The starting design is a 68-residue minibinder against phosphoribosylaminoimidazole-succinocarboxamide synthase from Bacillus anthracis. It rests its second and third helices on the enzyme and extends an acidic tail into a site rich in lysine and arginine. All structures and outcomes here are computed, and none comes from an experiment.

Target sequence: MQKLELLYEGKAKRIYRTESADMVWVEYKDSATAFNGEKKETITGKGRLNNEITTLLFRKLQEVGIKTHFVEKLSETEQLVKKVSIIPLEVVTRNVIAGSLSKRLGMEEGTVLAEPIVEFYFKDDDLGDPLVTEDHIRVLNVASPEQVSVLRDMALQINQVLIDHFASCRVRLVDFKLEFGVTDEGAIILADEISPDTCRLWDETSNEKFDKDVFRRDLGNLTDAYEEILKRLGGISHV

Starting binder: SPNGDTPEALALARYIRRQIRNGANHEDLLLEVNRFFERHGPRSKIVRKLHRQLKRRLGISDSDSDWD

Helix 2 covers target L7, while helix 3 touches target Y8, I86 and the acidic loop at D124–D126. In the tail, W67 sits against target V92, F176 and K177. Throughout, residues belong to the binder unless identified as the target's.

## Trial 1: K55R, D64E, S65E

With K55R, D64E and S65E, predicted binding is improved over the start. Position 55 stays against target Y8 but loses its hydrogen bond, and E64 bonds to the backbone of target K11. W67 also gains contacts with target D197 and C199, so the benefit may come from a better-seated tail. This becomes the running best.

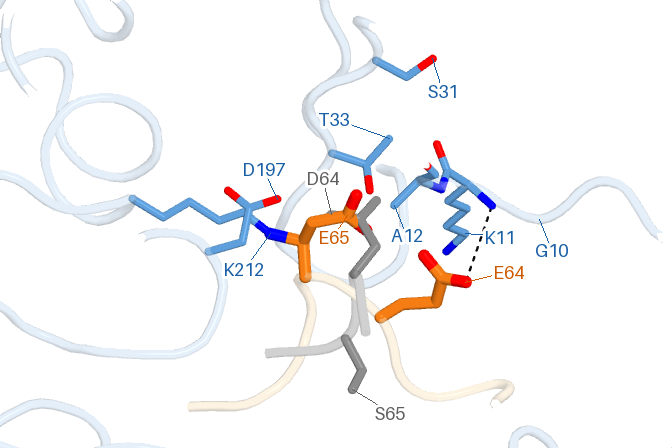
D64E and S65E near target K11, T33 and K212, with old side chains gray, new ones orange and target residues blue. Each close-up shows one of several predicted models, with close polar atoms joined by dashes; the text goes by what most predictions agree on, which may be fewer bonds.

## Trial 2: N34Q, K45R

Adding N34Q and K45R makes predicted affinity slightly higher, and both are carried forward. Q34 preserves the hydrogen bond to the backbone of target L7, and position 45 still only grazes target D126. Neither contact explains the gain, though R52 now also leans on target D124.

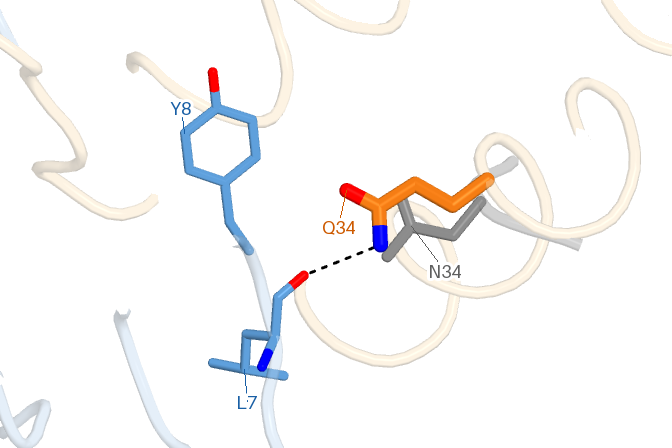
N34Q beside target L7 and Y8.

## Trial 3: S61R, S63D, E65D

The S61R, S63D and E65D variant underperforms badly in silico. R61 forms a salt bridge with target D192 but brings its positive charge near target K13. Although the aspartates add hydrogen bonds, R52 loses its bridge to target D126. Arginine may be too bulky or too positive for the serine's place.

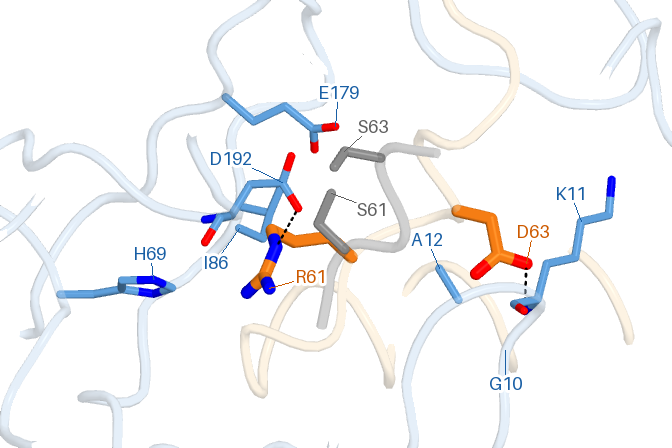
S61R and S63D among target K11, I86, E179 and D192.

## Trial 4: N25Q, R56Y, D68K

Predicted binding is essentially unchanged by N25Q, R56Y and D68K, so they are not kept. Q25 hydrogen-bonds to target R17, and Y56 retains arginine's contacts while adding packing against target K123. K68 gives up the salt bridges to target R94 and R200. Either those contribute little or the gains offset them.

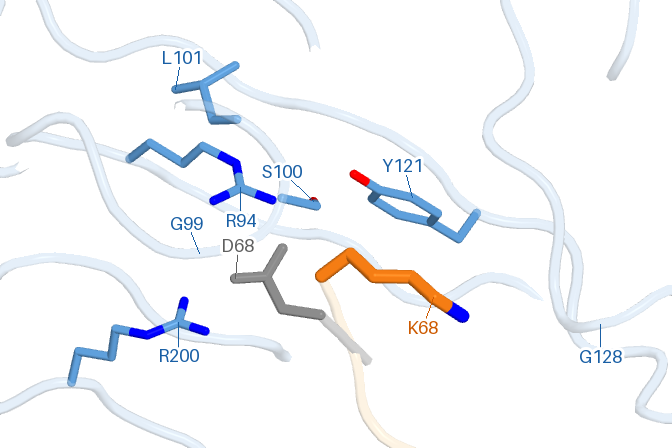
D68K near target R94, S100 and R200.

## Trial 5: Q34N, E64S

Q34N and E64S leave predicted affinity about level, and the running best stands. Either amide at 34 reaches the backbone of target L7, while S64 finds a hydrogen bond to target D129. Both positions seem to tolerate these polar swaps.

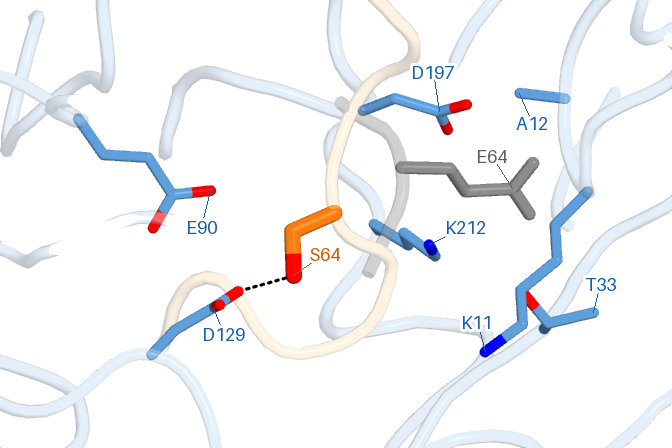
E64S with target K11, D129 and K212.

## Trial 6: E27D, G59V, D62L

Together, E27D, G59V and D62L sharply reduce predicted binding. D27 keeps the salt bridges to target R17 and K83, but V59 loses glycine's backbone hydrogen bond with target V84. Position 62 leaves target G10 and K11 for I86. Glycine allows backbone angles that valine resists, so the turn into the tail may be distorted.

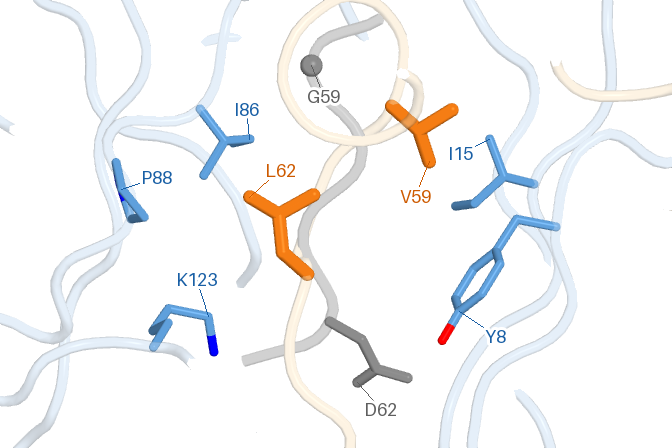
D62L and G59V near target I15 and I86, with the old binder overlaid on the new pose.

## Trial 7: R48N, R56I, S63D

Predicted affinity is much lower with R48N, R56I and S63D. N48 drops the salt bridge to target D126, and I56 no longer reaches target P88 or K123. D63 pairs with target K123 but sits close to the target's acidic E90, D125 and D129. Any of the three could be costly.

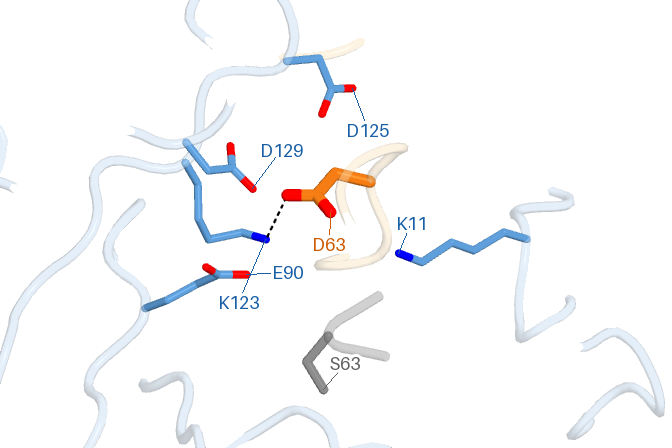
S63D among target E90, K123, D125 and D129, with the old binder overlaid on the new pose.

## Trial 8: R52H, R55Y, R57W

Combining R52H, R55Y and R57W greatly reduces predicted binding. Y55 still lies against target Y8, and W57 remains peripheral. The clearest loss is at 52, where the shorter, mostly neutral histidine forfeits the salt bridges to target D124 and D126. R48's bridge goes too, suggesting that charge pairing with this loop matters.

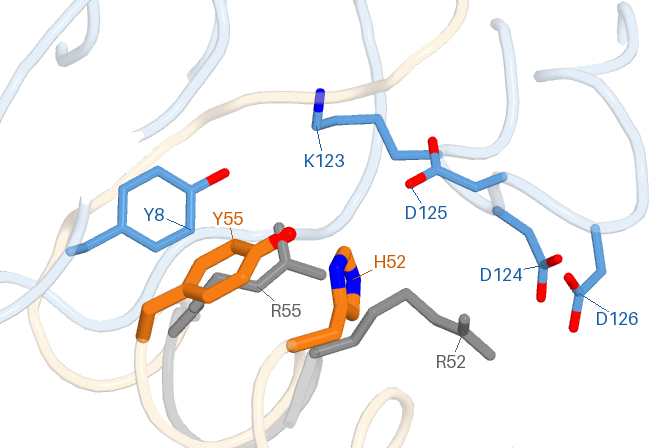
R52H and R55Y facing target Y8, D124 and D126.

## Trial 9: E27A, R56F, R57S

The design with E27A, R56F and R57S slightly outperforms the running best in silico and replaces it. A27 still touches target L7, despite shedding the salt bridges to target R17 and K83. F56 keeps the backbone bond with target I86 and packs against target I86, P88 and now K123, while S57 makes little contact. A ring plausibly suits this patch, since much of a lysine side chain is hydrocarbon, but its effect is not isolated.

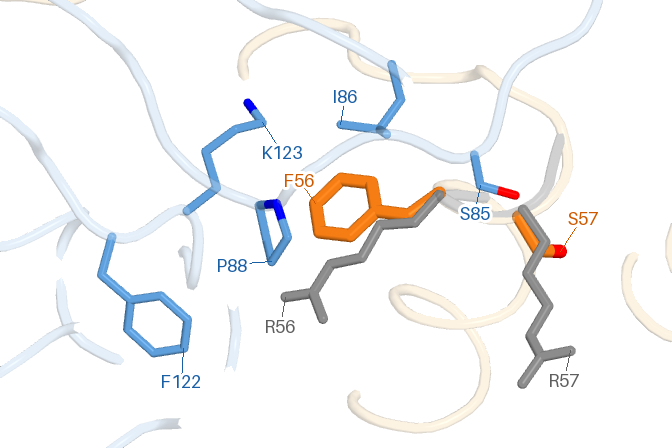
R56F and R57S beside target S85, I86, P88 and K123.

## Trial 10: D28Q, H51V, G59F

D28Q, H51V and G59F give far lower predicted affinity. The original residues supply a salt bridge to target R17, packing on target Y8 and the backbone bond with target V84, respectively. The variant cannot be placed reliably, so its contacts are unknown, although the result fits a need for glycine at 59.

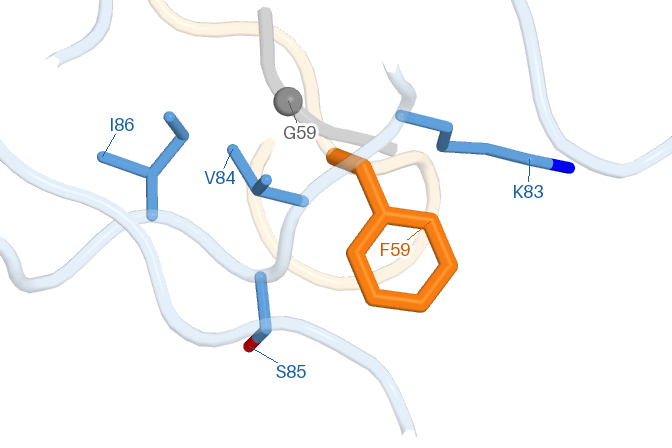
G59F with target K83, V84, S85 and I86.

## Trial 11: N25D, E65R

After N25D and E65R, predicted binding is much the same, and neither is retained. D25 turns a hydrogen bond with target R17 into a salt bridge. R65 pairs with target D125 and D129 but approaches target K123, and S61 loses some hydrogen bonding. These changes may cancel out.

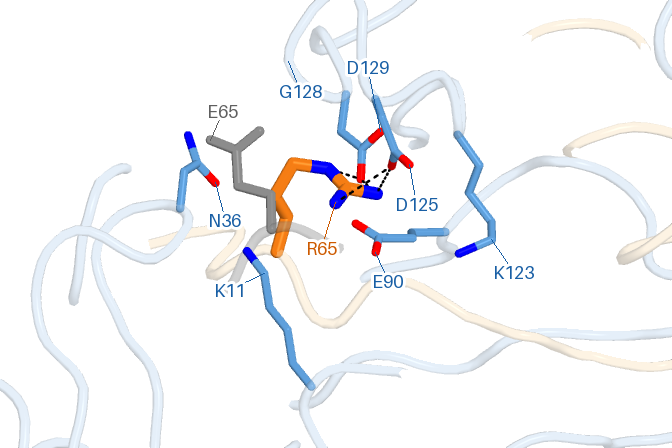
E65R near target K123, D125 and D129.

## Trial 12: D66W, W67H, D68Y

The D66W, W67H and D68Y variant roughly ties with the running best in silico and is not adopted. H67 moves to target Y121 and D129, and Y68 rests on target R200 and R216. Meanwhile, W66 takes over W67's pocket at target V92, F176 and K177. Keeping a tryptophan there may explain why losing the aspartates' salt bridges is tolerated.

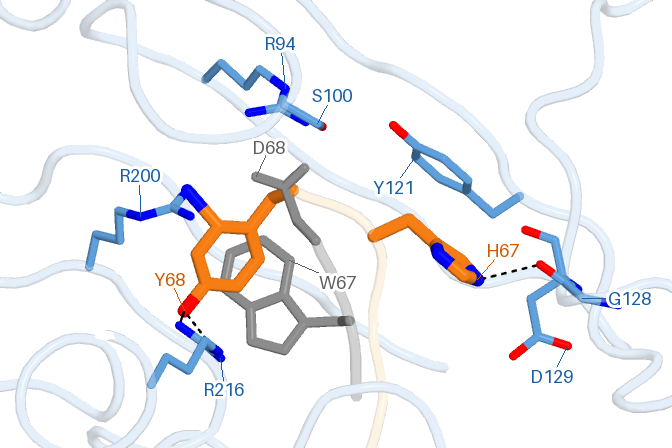
W67H and D68Y among target Y121, D129, R200 and R216.

## Trial 13: A27M, Q34F, S61R

Predicted binding falls steeply with A27M, Q34F and S61R. M27 adds contact with target R17, but F34 cannot supply the hydrogen bond to target L7. R61 bridges to target E179 and D192 while crowding the positive charges of target K13, K123 and K177. As in trial 3, arginine at 61 is a suspect, though never tested alone.

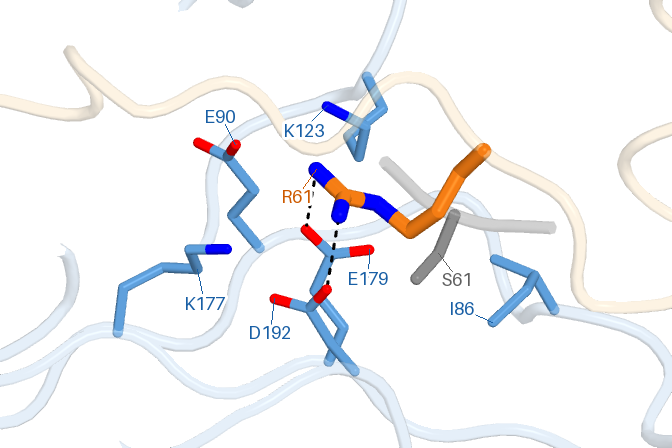
S61R among target K123, K177, E179 and D192.

## Trial 14: F56L, S57Q

F56L with S57Q lowers predicted affinity. L56 holds on to target I86 and P88 but loses target K123, while Q57 stays as marginal as serine. The ring's missing reach is the likelier cause, and R52 also loses its bridge to target D126.

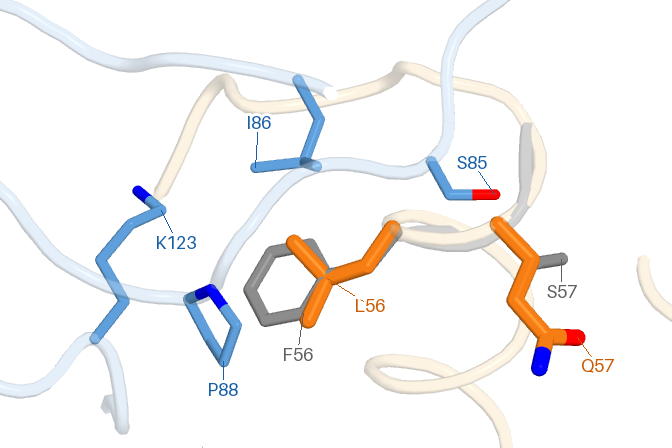
F56L and S57Q beside target I86, P88 and K123.

## Trial 15: R55K, F56R, W67T

A variant carrying R55K, F56R and W67T underperforms in silico. K55 and R56 restore starting residues and still meet target Y8 and I86, respectively. T67 abandons the tryptophan pocket for target E90 and Y121. With no substitute tryptophan this time, lost packing probably contributes, though the reversions may too.

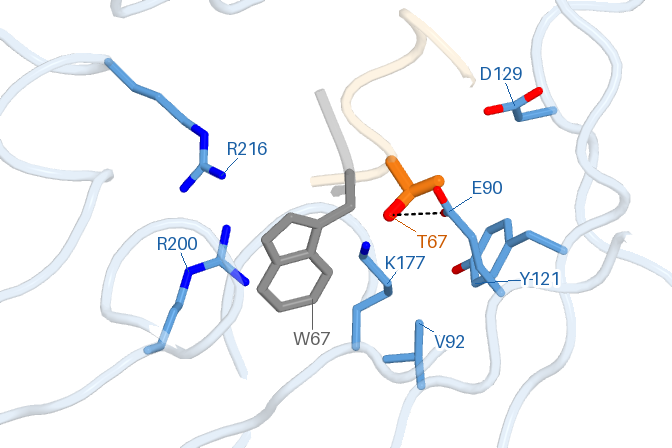
W67T with target E90, V92, Y121 and K177.

## Trial 16: F56L, S57Q, D66E

Predicted binding is strongly reduced by F56L, S57Q and D66E. Only D66E separates this from trial 14, so it accounts for the further drop. The longer E66 still pairs with target K212 but trades target R216 for K11 and T33. Aspartate's shorter reach apparently positions the charge better.

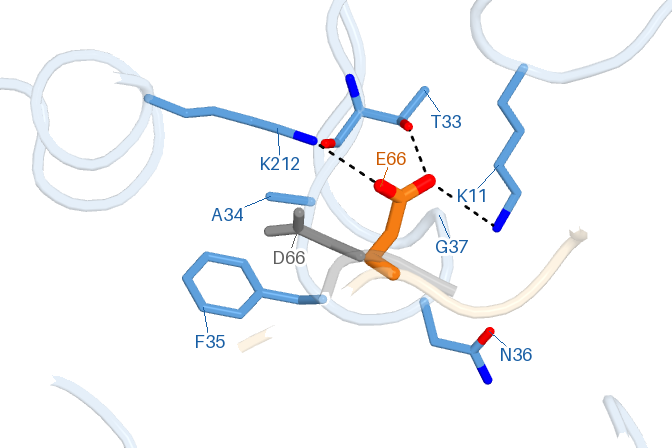
D66E near target K11, T33, A34 and K212.

## What the predictions favor

The overall best is the trial 9 design, with far higher predicted affinity than the start. It carries E27A, N34Q, K45R, K55R, R56F, R57S, D64E and S65E.

Final binder: SPNGDTPEALALARYIRRQIRNGANHADLLLEVQRFFERHGPRSRIVRKLHRQLRFSLGISDSEEDWD

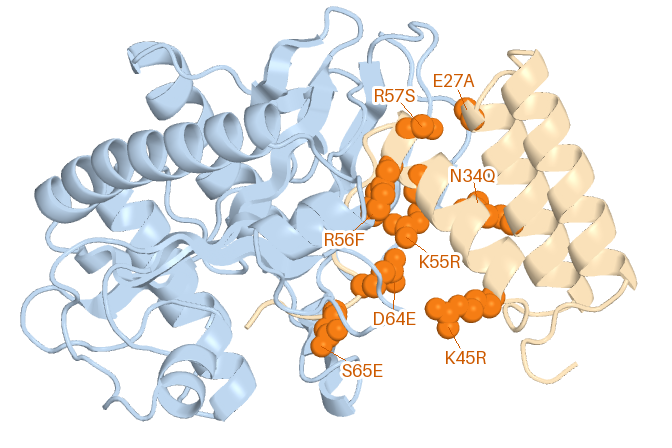
The final complex, with the target pale blue, the binder pale orange and side chains that differ from the start as orange spheres.

On the helices, the predictions favor nonpolar contact with target L7 from positions 27, 30 and 31, an amide at 34, and arginines at 48 and 52 facing the target's acidic loop. H51, R55 and I60 cover target Y8. Position 56 does well with an aromatic ring spanning target I86, P88 and K123.

In the tail, they favor glycine at 59, a small polar residue at 61, and a tryptophan in the pocket at target V92, F176 and K177. When W67 fills that pocket, aspartate is preferred to glutamate at 66. Positions 25, 64 and 68 look more forgiving.

The predictions argue against bulk at 59, arginine at 61, aspartate at 63, and leucine or isoleucine at 56, with the caveat that each appears only alongside other mutations. Added salt bridges bring no dependable predicted gain on this target, where opposite charges lie close together.